Substitutions in a minibinder against a PilZ domain-containing protein

The target is a PilZ domain-containing protein from Paracoccaceae.

Target sequence: MPQMPNEEETRVPLRKSCTLHYPGGILAAETFNISQKGVGIELPSGSQWLNPAAIQSVSIREIGVFDVSVRWKRGTRVGLSFRSQAPAQQTLDSYL

Starting binder sequence: SPMTMAELIEKLKALIDRFRRFLERHPSRRTDRAEVTLESAEDLLAYLERIEASGEASEEEREQAEQPAANFLEYLERFLEEEEEEAEAE

Backbone model:
């Protein structure tokens, strides 16, 4: 049986600078929490033009780059899930 | 020529309404991506309506909003067309 509920639902508060990559550009943002399966992002003010569903990857300072899929949005906060295994996963595990 | 702010707002309202009706007809298509896209379109509409109504927004502020809004509209229209085609093929 997969060991999903505890590891998937364990969110560690983490405030790291990050860069969101979408068609047409990049946007600097900040994480507010993270887990093995995803990351919570705080979007900067004035980013109402960005559809978070268009975000393709996130580069998190000191951790690395993850391909992502959007899970939810609430105001300026966005939940992203990691889509694939990446070398950054090993570094991420050290923060959890 | 570029769409005016008023034209962007009217088109965005129409696309949001079309998207809502589509999701009502196809509940299985109410995925995370669809939900976030719809919420983002609604947030953008509220923002544009605020700029248009305020009278205090500078011409620069209006111009800086128009291109990203047009890009969003293109994305939304393409997304909805693809969803409608897939739903029809079922």

All structures, and all gains, losses and ties in binding, are computed estimates rather than measurements.

1. R33M+Y47P, placed in the starting binder, shifts predicted binding sharply for the worse. In binder helix 2, R33 originally hydrogen-bonds to the backbone of target A53, and Y47 rests against target Q48. The variant has no reliable docked structure. Methionine cannot supply that hydrogen bond and proline tends to break helices, so either could be responsible. The starting binder remains the current lead.

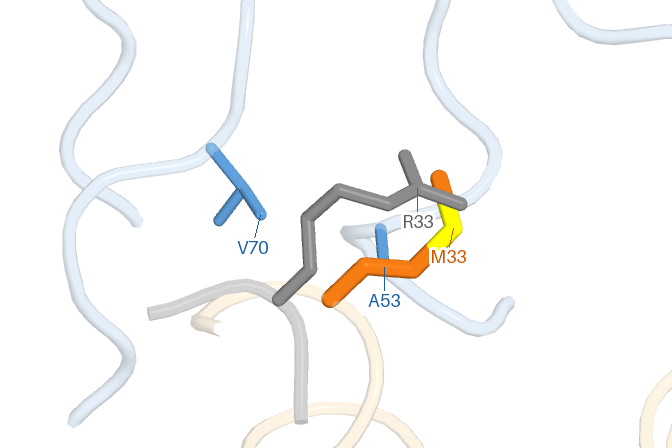
R33M near target A53 and V70, with the old side chain in gray, the new one in orange and target residues in blue. Here and below, any dashes link polar atoms that lie close in one sampled model; the description keeps to bonds found in a majority of the models.

2. The predicted interface for D32Q+F72H is far worse than that of the current lead. Binder D32 forms a salt bridge with target R71, while F72, in binder helix 3, lies against target N51. The variant cannot be placed with confidence, perhaps because glutamine lacks the charge or because histidine offers a more polar packing surface.

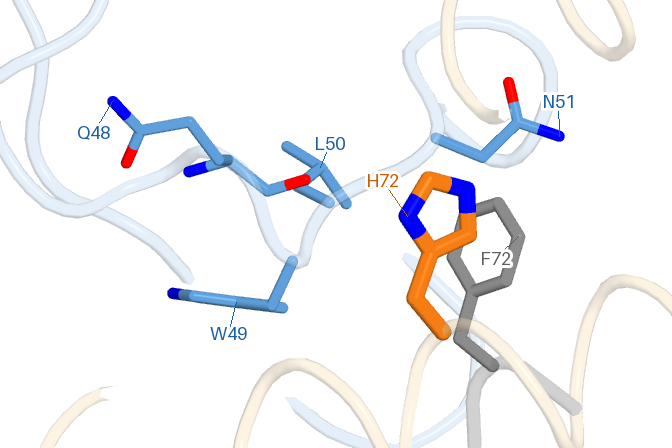
F72H beside target Q48, W49, L50 and N51.

3. For E39Y+Y75K, the prediction is much weaker binding. In the current lead, E39 only grazes target K73, and Y75 covers target A54. Lysine may be a poor substitute for a ring over a methyl group, and an acid near K73 disappears too, but the new binding mode is too uncertain to interpret.

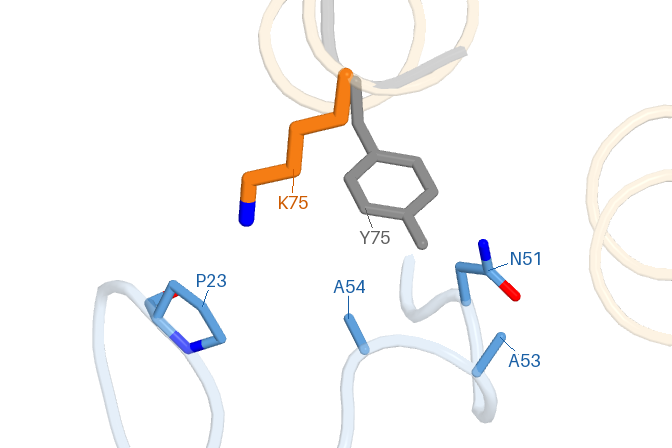
Y75K, overlaid on the earlier pose, with target P23, N51, A53 and A54.

4. D32S+V36R greatly lowers this binder's predicted affinity. Binder V36 nestles among target P52, V70, W72 and K73. Arginine would bring a long, positive side chain into this largely nonpolar patch, just as serine removes the charge partner of target R71. No dependable complex emerges to test either explanation.

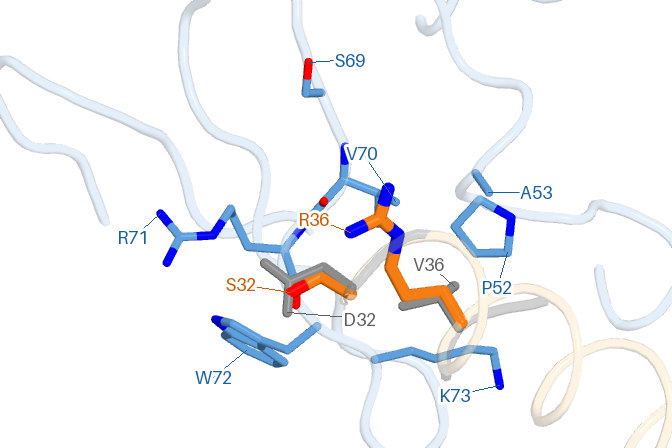
D32S+V36R, overlaid on the earlier pose, with target P52, A53 and S69 through K73.

5. V36W+S40Y, introduced into the current lead, moves computed binding in a strongly unfavorable direction. Both original side chains are small, with binder V36 against the target's strand and binder S40 against target N51. Two large rings plausibly crowd the helix away, and the variant finds no convincing position on the target.

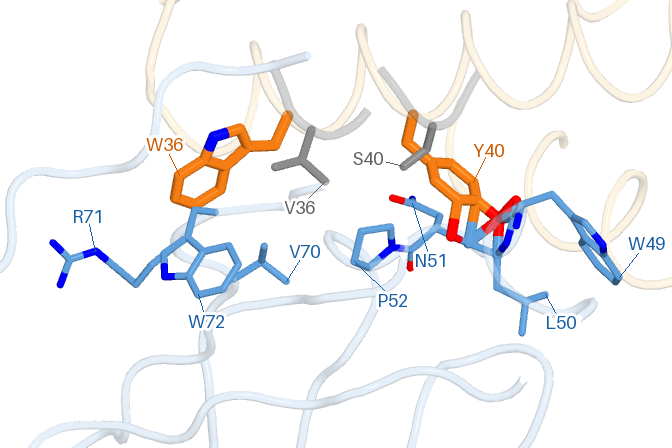
V36W+S40Y among target W49 through P52 and V70 through W72.

6. With S40N+L44F, the modelled interface is much poorer than the current lead's. Before the change, binder S40 meets target N51, and binder L44 just brushes target Q48 and W49. Both replacements add bulk facing this target loop, which may lack room for it, although their contacts cannot be assigned reliably.

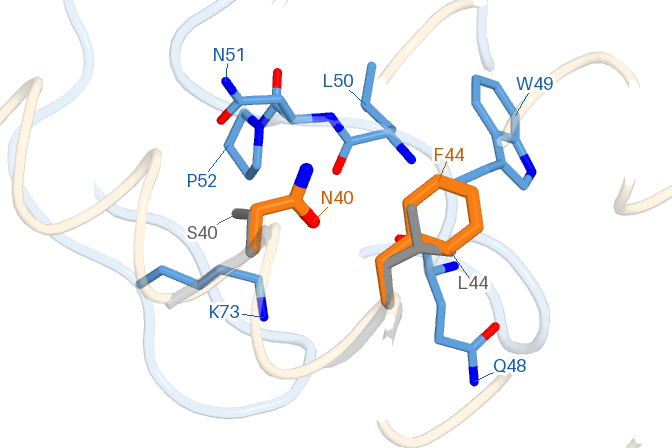
S40N+L44F, overlaid on the earlier pose, with target Q48 through P52 and K73.

7. In short, V36F+S40T likely binds far less well. Phenylalanine keeps binder position 36 nonpolar but needs more space between target P52 and W72, while threonine adds a methyl group near target N51. The docking is again uncertain, suggesting that shape matters here as well as hydrophobicity.

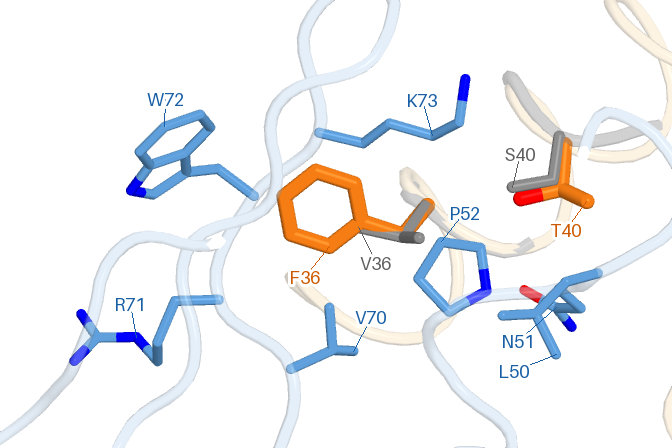
V36F+S40T, overlaid on the earlier pose, with target L50 through P52 and V70 through K73.

8. V36E+S40Q causes a steep fall in expected affinity. Glutamate would put a charge where binder V36 meets target P52, V70 and W72, and glutamine would lengthen the side chain facing target N51. No trustworthy pose results. The current lead's compact residues appear better suited, though neither position has been changed alone.

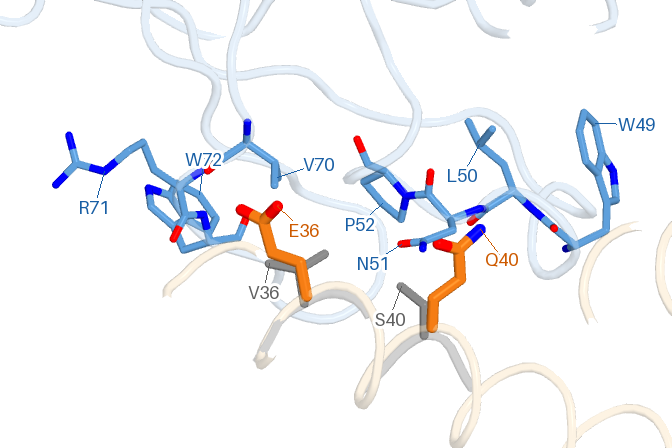
V36E+S40Q, overlaid on the earlier pose, with target W49 through P52 and V70 through W72.

9. T37S+Y47T, placed in the current lead, shifts predicted binding strongly for the better. Binder S37 keeps threonine's hydrogen bond to target N51 without packing against it. Binder T47 only skims target Q48 and W49, whereas tyrosine leaned on Q48. Elsewhere, binder L48 and A65 now reach target W49, and binder F72 reaches target L50. The smaller side chains may let the helices settle around the loop. This design becomes the current lead.

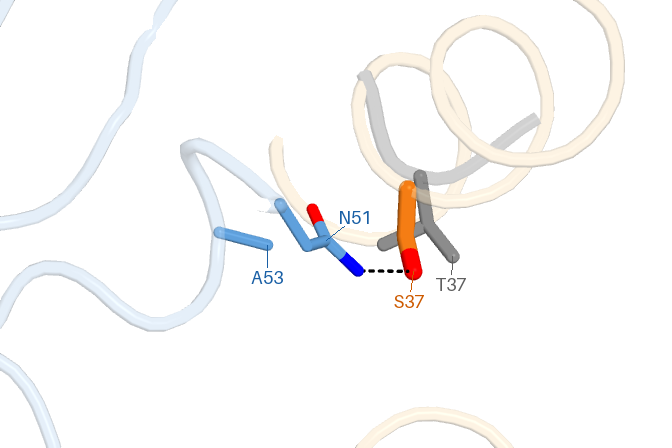
T37S beside target N51 and A53.

10. The computed interface for N71E+Y75F is better than that of the current lead. Binder Y75 contacts target N51 and A54 and hydrogen-bonds to the A53 backbone. F75 gives up that bond and packs against all three, suggesting that a plain ring suits this alanine-rich patch. Binder R33 gains packing with target A53, while binder V36 loses target K73. Binder position 71 makes no lasting target contact in either form, but may contribute indirectly. Both substitutions are carried forward.

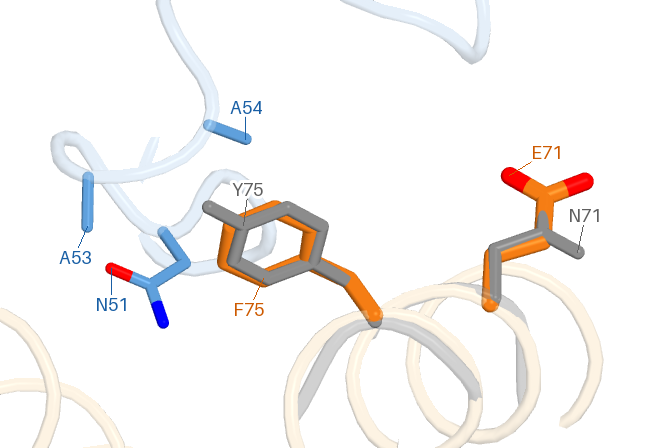
N71E+Y75F with target N51, A53 and A54.

11. For R33Q+S37N, the expectation is much weaker binding. Binder R33 hydrogen-bonds to the target A53 backbone and lies along A53 and V70, while binder S37 hydrogen-bonds to target N51. The replacement amides can also form hydrogen bonds, but glutamine may be too short and asparagine too bulky. The variant has no well-defined bound position.

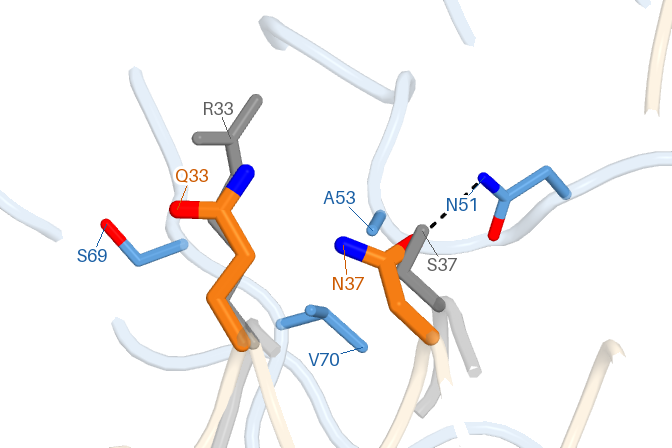
R33Q+S37N with target N51, A53, S69 and V70.

12. Q67R+P68G raises the binder's predicted affinity. Binder P68 presses against target W49, whereas glycine scarcely reaches it, and binder L48 also loses its W49 contact. Neither residue at binder position 67 engages the target steadily. The contacts do not explain the gain, although removing a proline may relieve strain in helix 3. This design becomes the current lead.

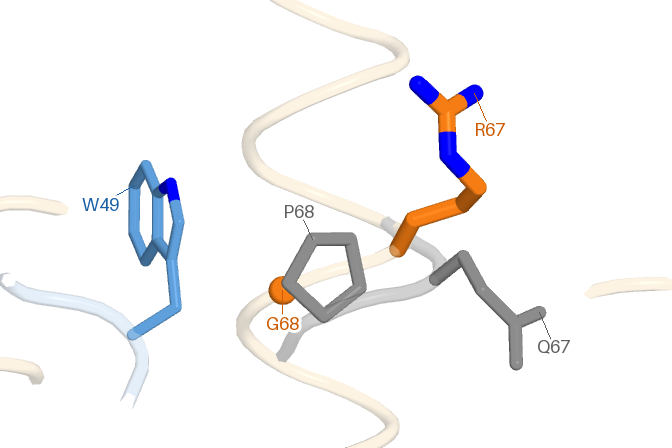
Q67R+P68G near target W49.

13. R33K+L44I, introduced into the current lead, shifts modelled binding far in the unfavorable direction. Binder K33 still lies along target A53 and V70 but loses the backbone hydrogen bond, and binder I44 retains leucine's contact with target W49. Binder V36 and L48 regain target K73 and W49, respectively, while binder F72 and F75 lose target L50 and A53. Positive charge alone may not replace the hydrogen-bonding geometry of arginine.

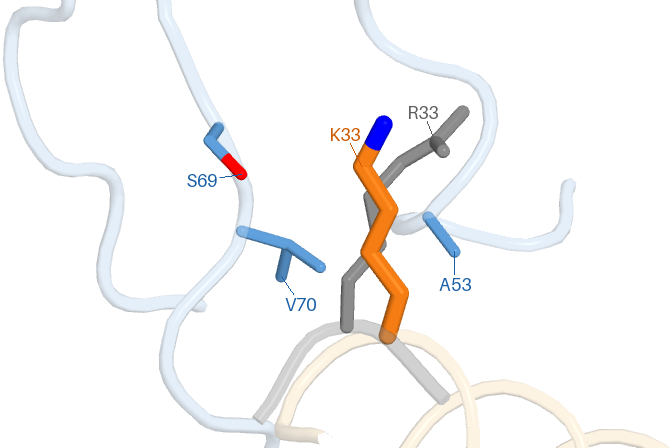
R33K beside target A53, S69 and V70.

14. With F19L+T47Q, the predicted interface is worse than the current lead's. Binder Q47 reaches target Q48, where T47 has no persistent contact, and binder V36 regains target K73. These added contacts do not account for the decline. Position 19, in binder helix 1, stays off the target, so any effect there may act through the binder's own fold.

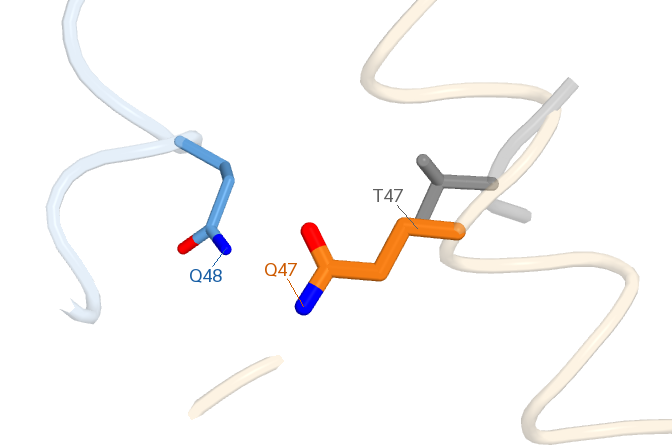
T47Q beside target Q48.

15. In brief, R50K+E59P likely leaves binding about the same. Binder positions 50, in helix 2, and 59, in helix 3, have no sustained contact with the target before or after, which may explain why even a proline is tolerated. The current lead is retained.

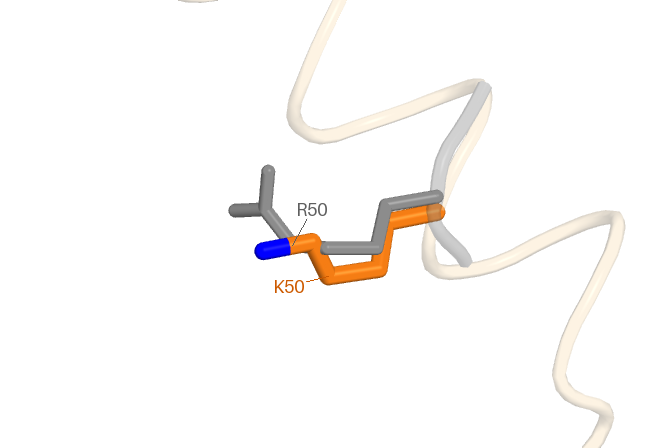
R50K, with no target residue close enough to be drawn.

16. L44I+T47Q lowers computed affinity. Binder I44 keeps the contact with target W49, and binder Q47 and L48 join it there, but binder F72 loses target L50. More packing around W49 may come at the expense of the neighboring fit. The loss is milder than in design 13, which shares L44I, hinting that R33K does much of the damage there.

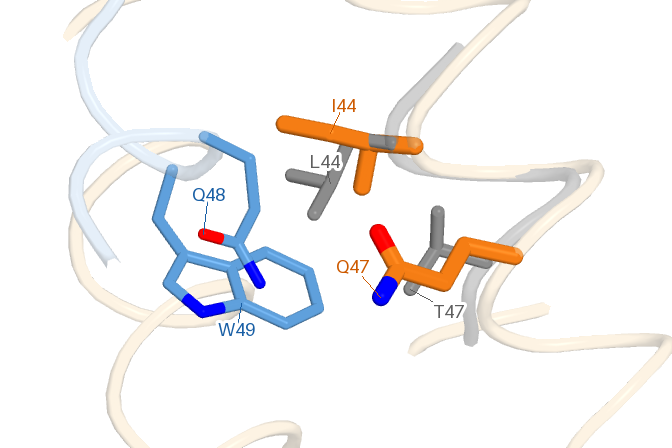
L44I+T47Q with target Q48 and W49.

17. T4S+F19L, placed in the current lead, shifts predicted binding unfavorably. Neither binder position, in a loop and helix 1 respectively, contacts the target steadily, and renewed packing of binder V36 against target K73 offers no clear explanation. F19L also appears in design 14, so the smaller side chain may support the fold less well, though it is never tested alone.

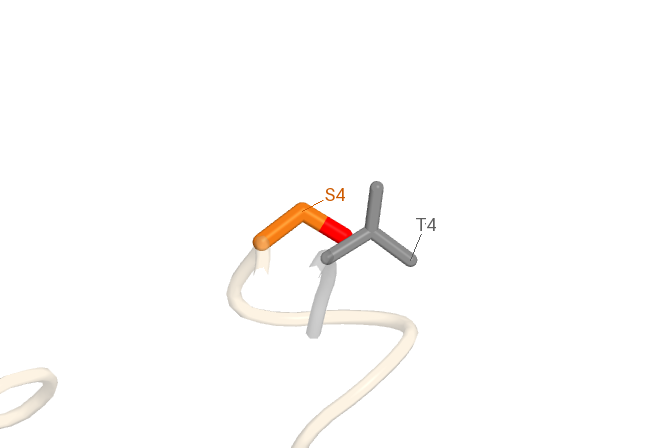
T4S, with no target residue close enough to be drawn.

18. The modelled interface for D32E+F75Y is far worse than that of the current lead. Binder E32 preserves the packing and salt bridge with target R71. Binder Y75 keeps target N51 and A54, adds P23, and trades packing on A53 for a backbone hydrogen bond. The contacts alone do not explain so large a loss; the longer acid may be strained, or the hydroxyl costly to bury.

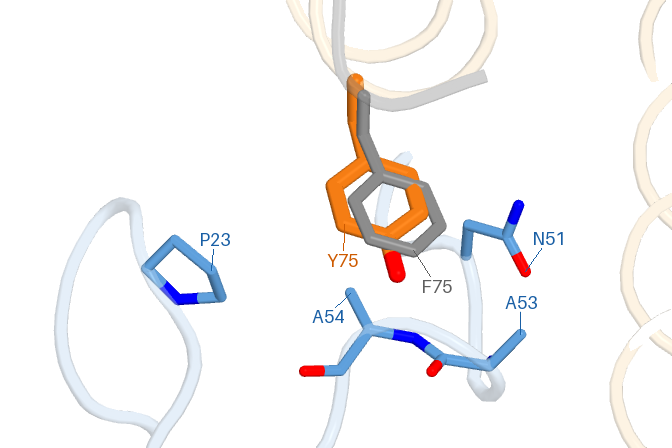
F75Y with target P23, N51, A53 and A54.

19. For R33K+F72H, the prediction is much poorer binding. Binder K33 again touches target A53 and V70 without arginine's hydrogen bond. Binder H72 keeps phenylalanine's contacts with target L50 and N51, and adds packing and a backbone hydrogen bond to target W49. The lost arginine bond is a plausible cause, as in design 13, but the more polar ring may also carry a cost.

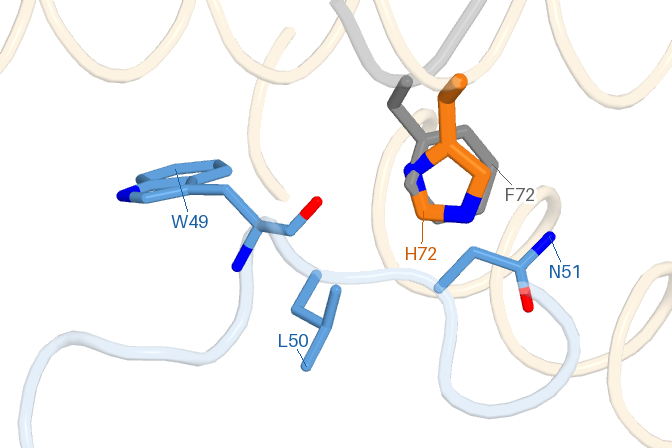
F72H beside target W49, L50 and N51.

The best design overall is design 12, which carries T37S+Y47T+Q67R+P68G+N71E+Y75F. Its interface is modelled with confidence, and it is predicted to bind far better than the starting binder.

Final binder sequence: SPMTMAELIEKLKALIDRFRRFLERHPSRRTDRAEVSLESAEDLLATLERIEASGEASEEEREQAERGAAEFLEFLERFLEEEEEEAEAE

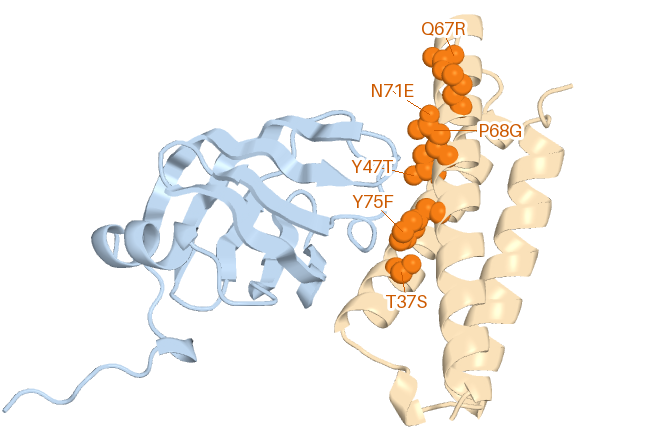
The final complex, with the target in pale blue, the binder in pale orange and side chains that differ from the start as orange spheres.

The predictions favor a binder that lays two helices across the target's W49 to A54 loop and the adjacent V70 to K73 strand. On helix 2, they favor aspartate at 32 for target R71, arginine at 33 for the target A53 backbone, and a compact valine at 36 against target P52, V70 and W72. Serine at 37 hydrogen-bonds to target N51, and binder position 40 appears best kept small. Binder D43 pairs with target K73, though no alternative is tested. Binder L44 and A65 cover target W49, with a modest threonine nearby at 47. On helix 3, the predictions favor phenylalanines at 72 and 75 against target L50, N51, A53 and A54, and glycine rather than proline at 68.

Because the substitutions come in pairs, these individual preferences are inferences. Taken together, the predictions argue against bulk or charge at binder position 36, larger residues at 40 and 47, replacing R33, altering D32, making the rings at 72 and 75 more polar, and shrinking F19. Extra contacts alone do not assure better predicted binding to this target, which appears to prefer compact side chains at the center of the interface, flanked by nonpolar rings and a few well-placed polar bonds.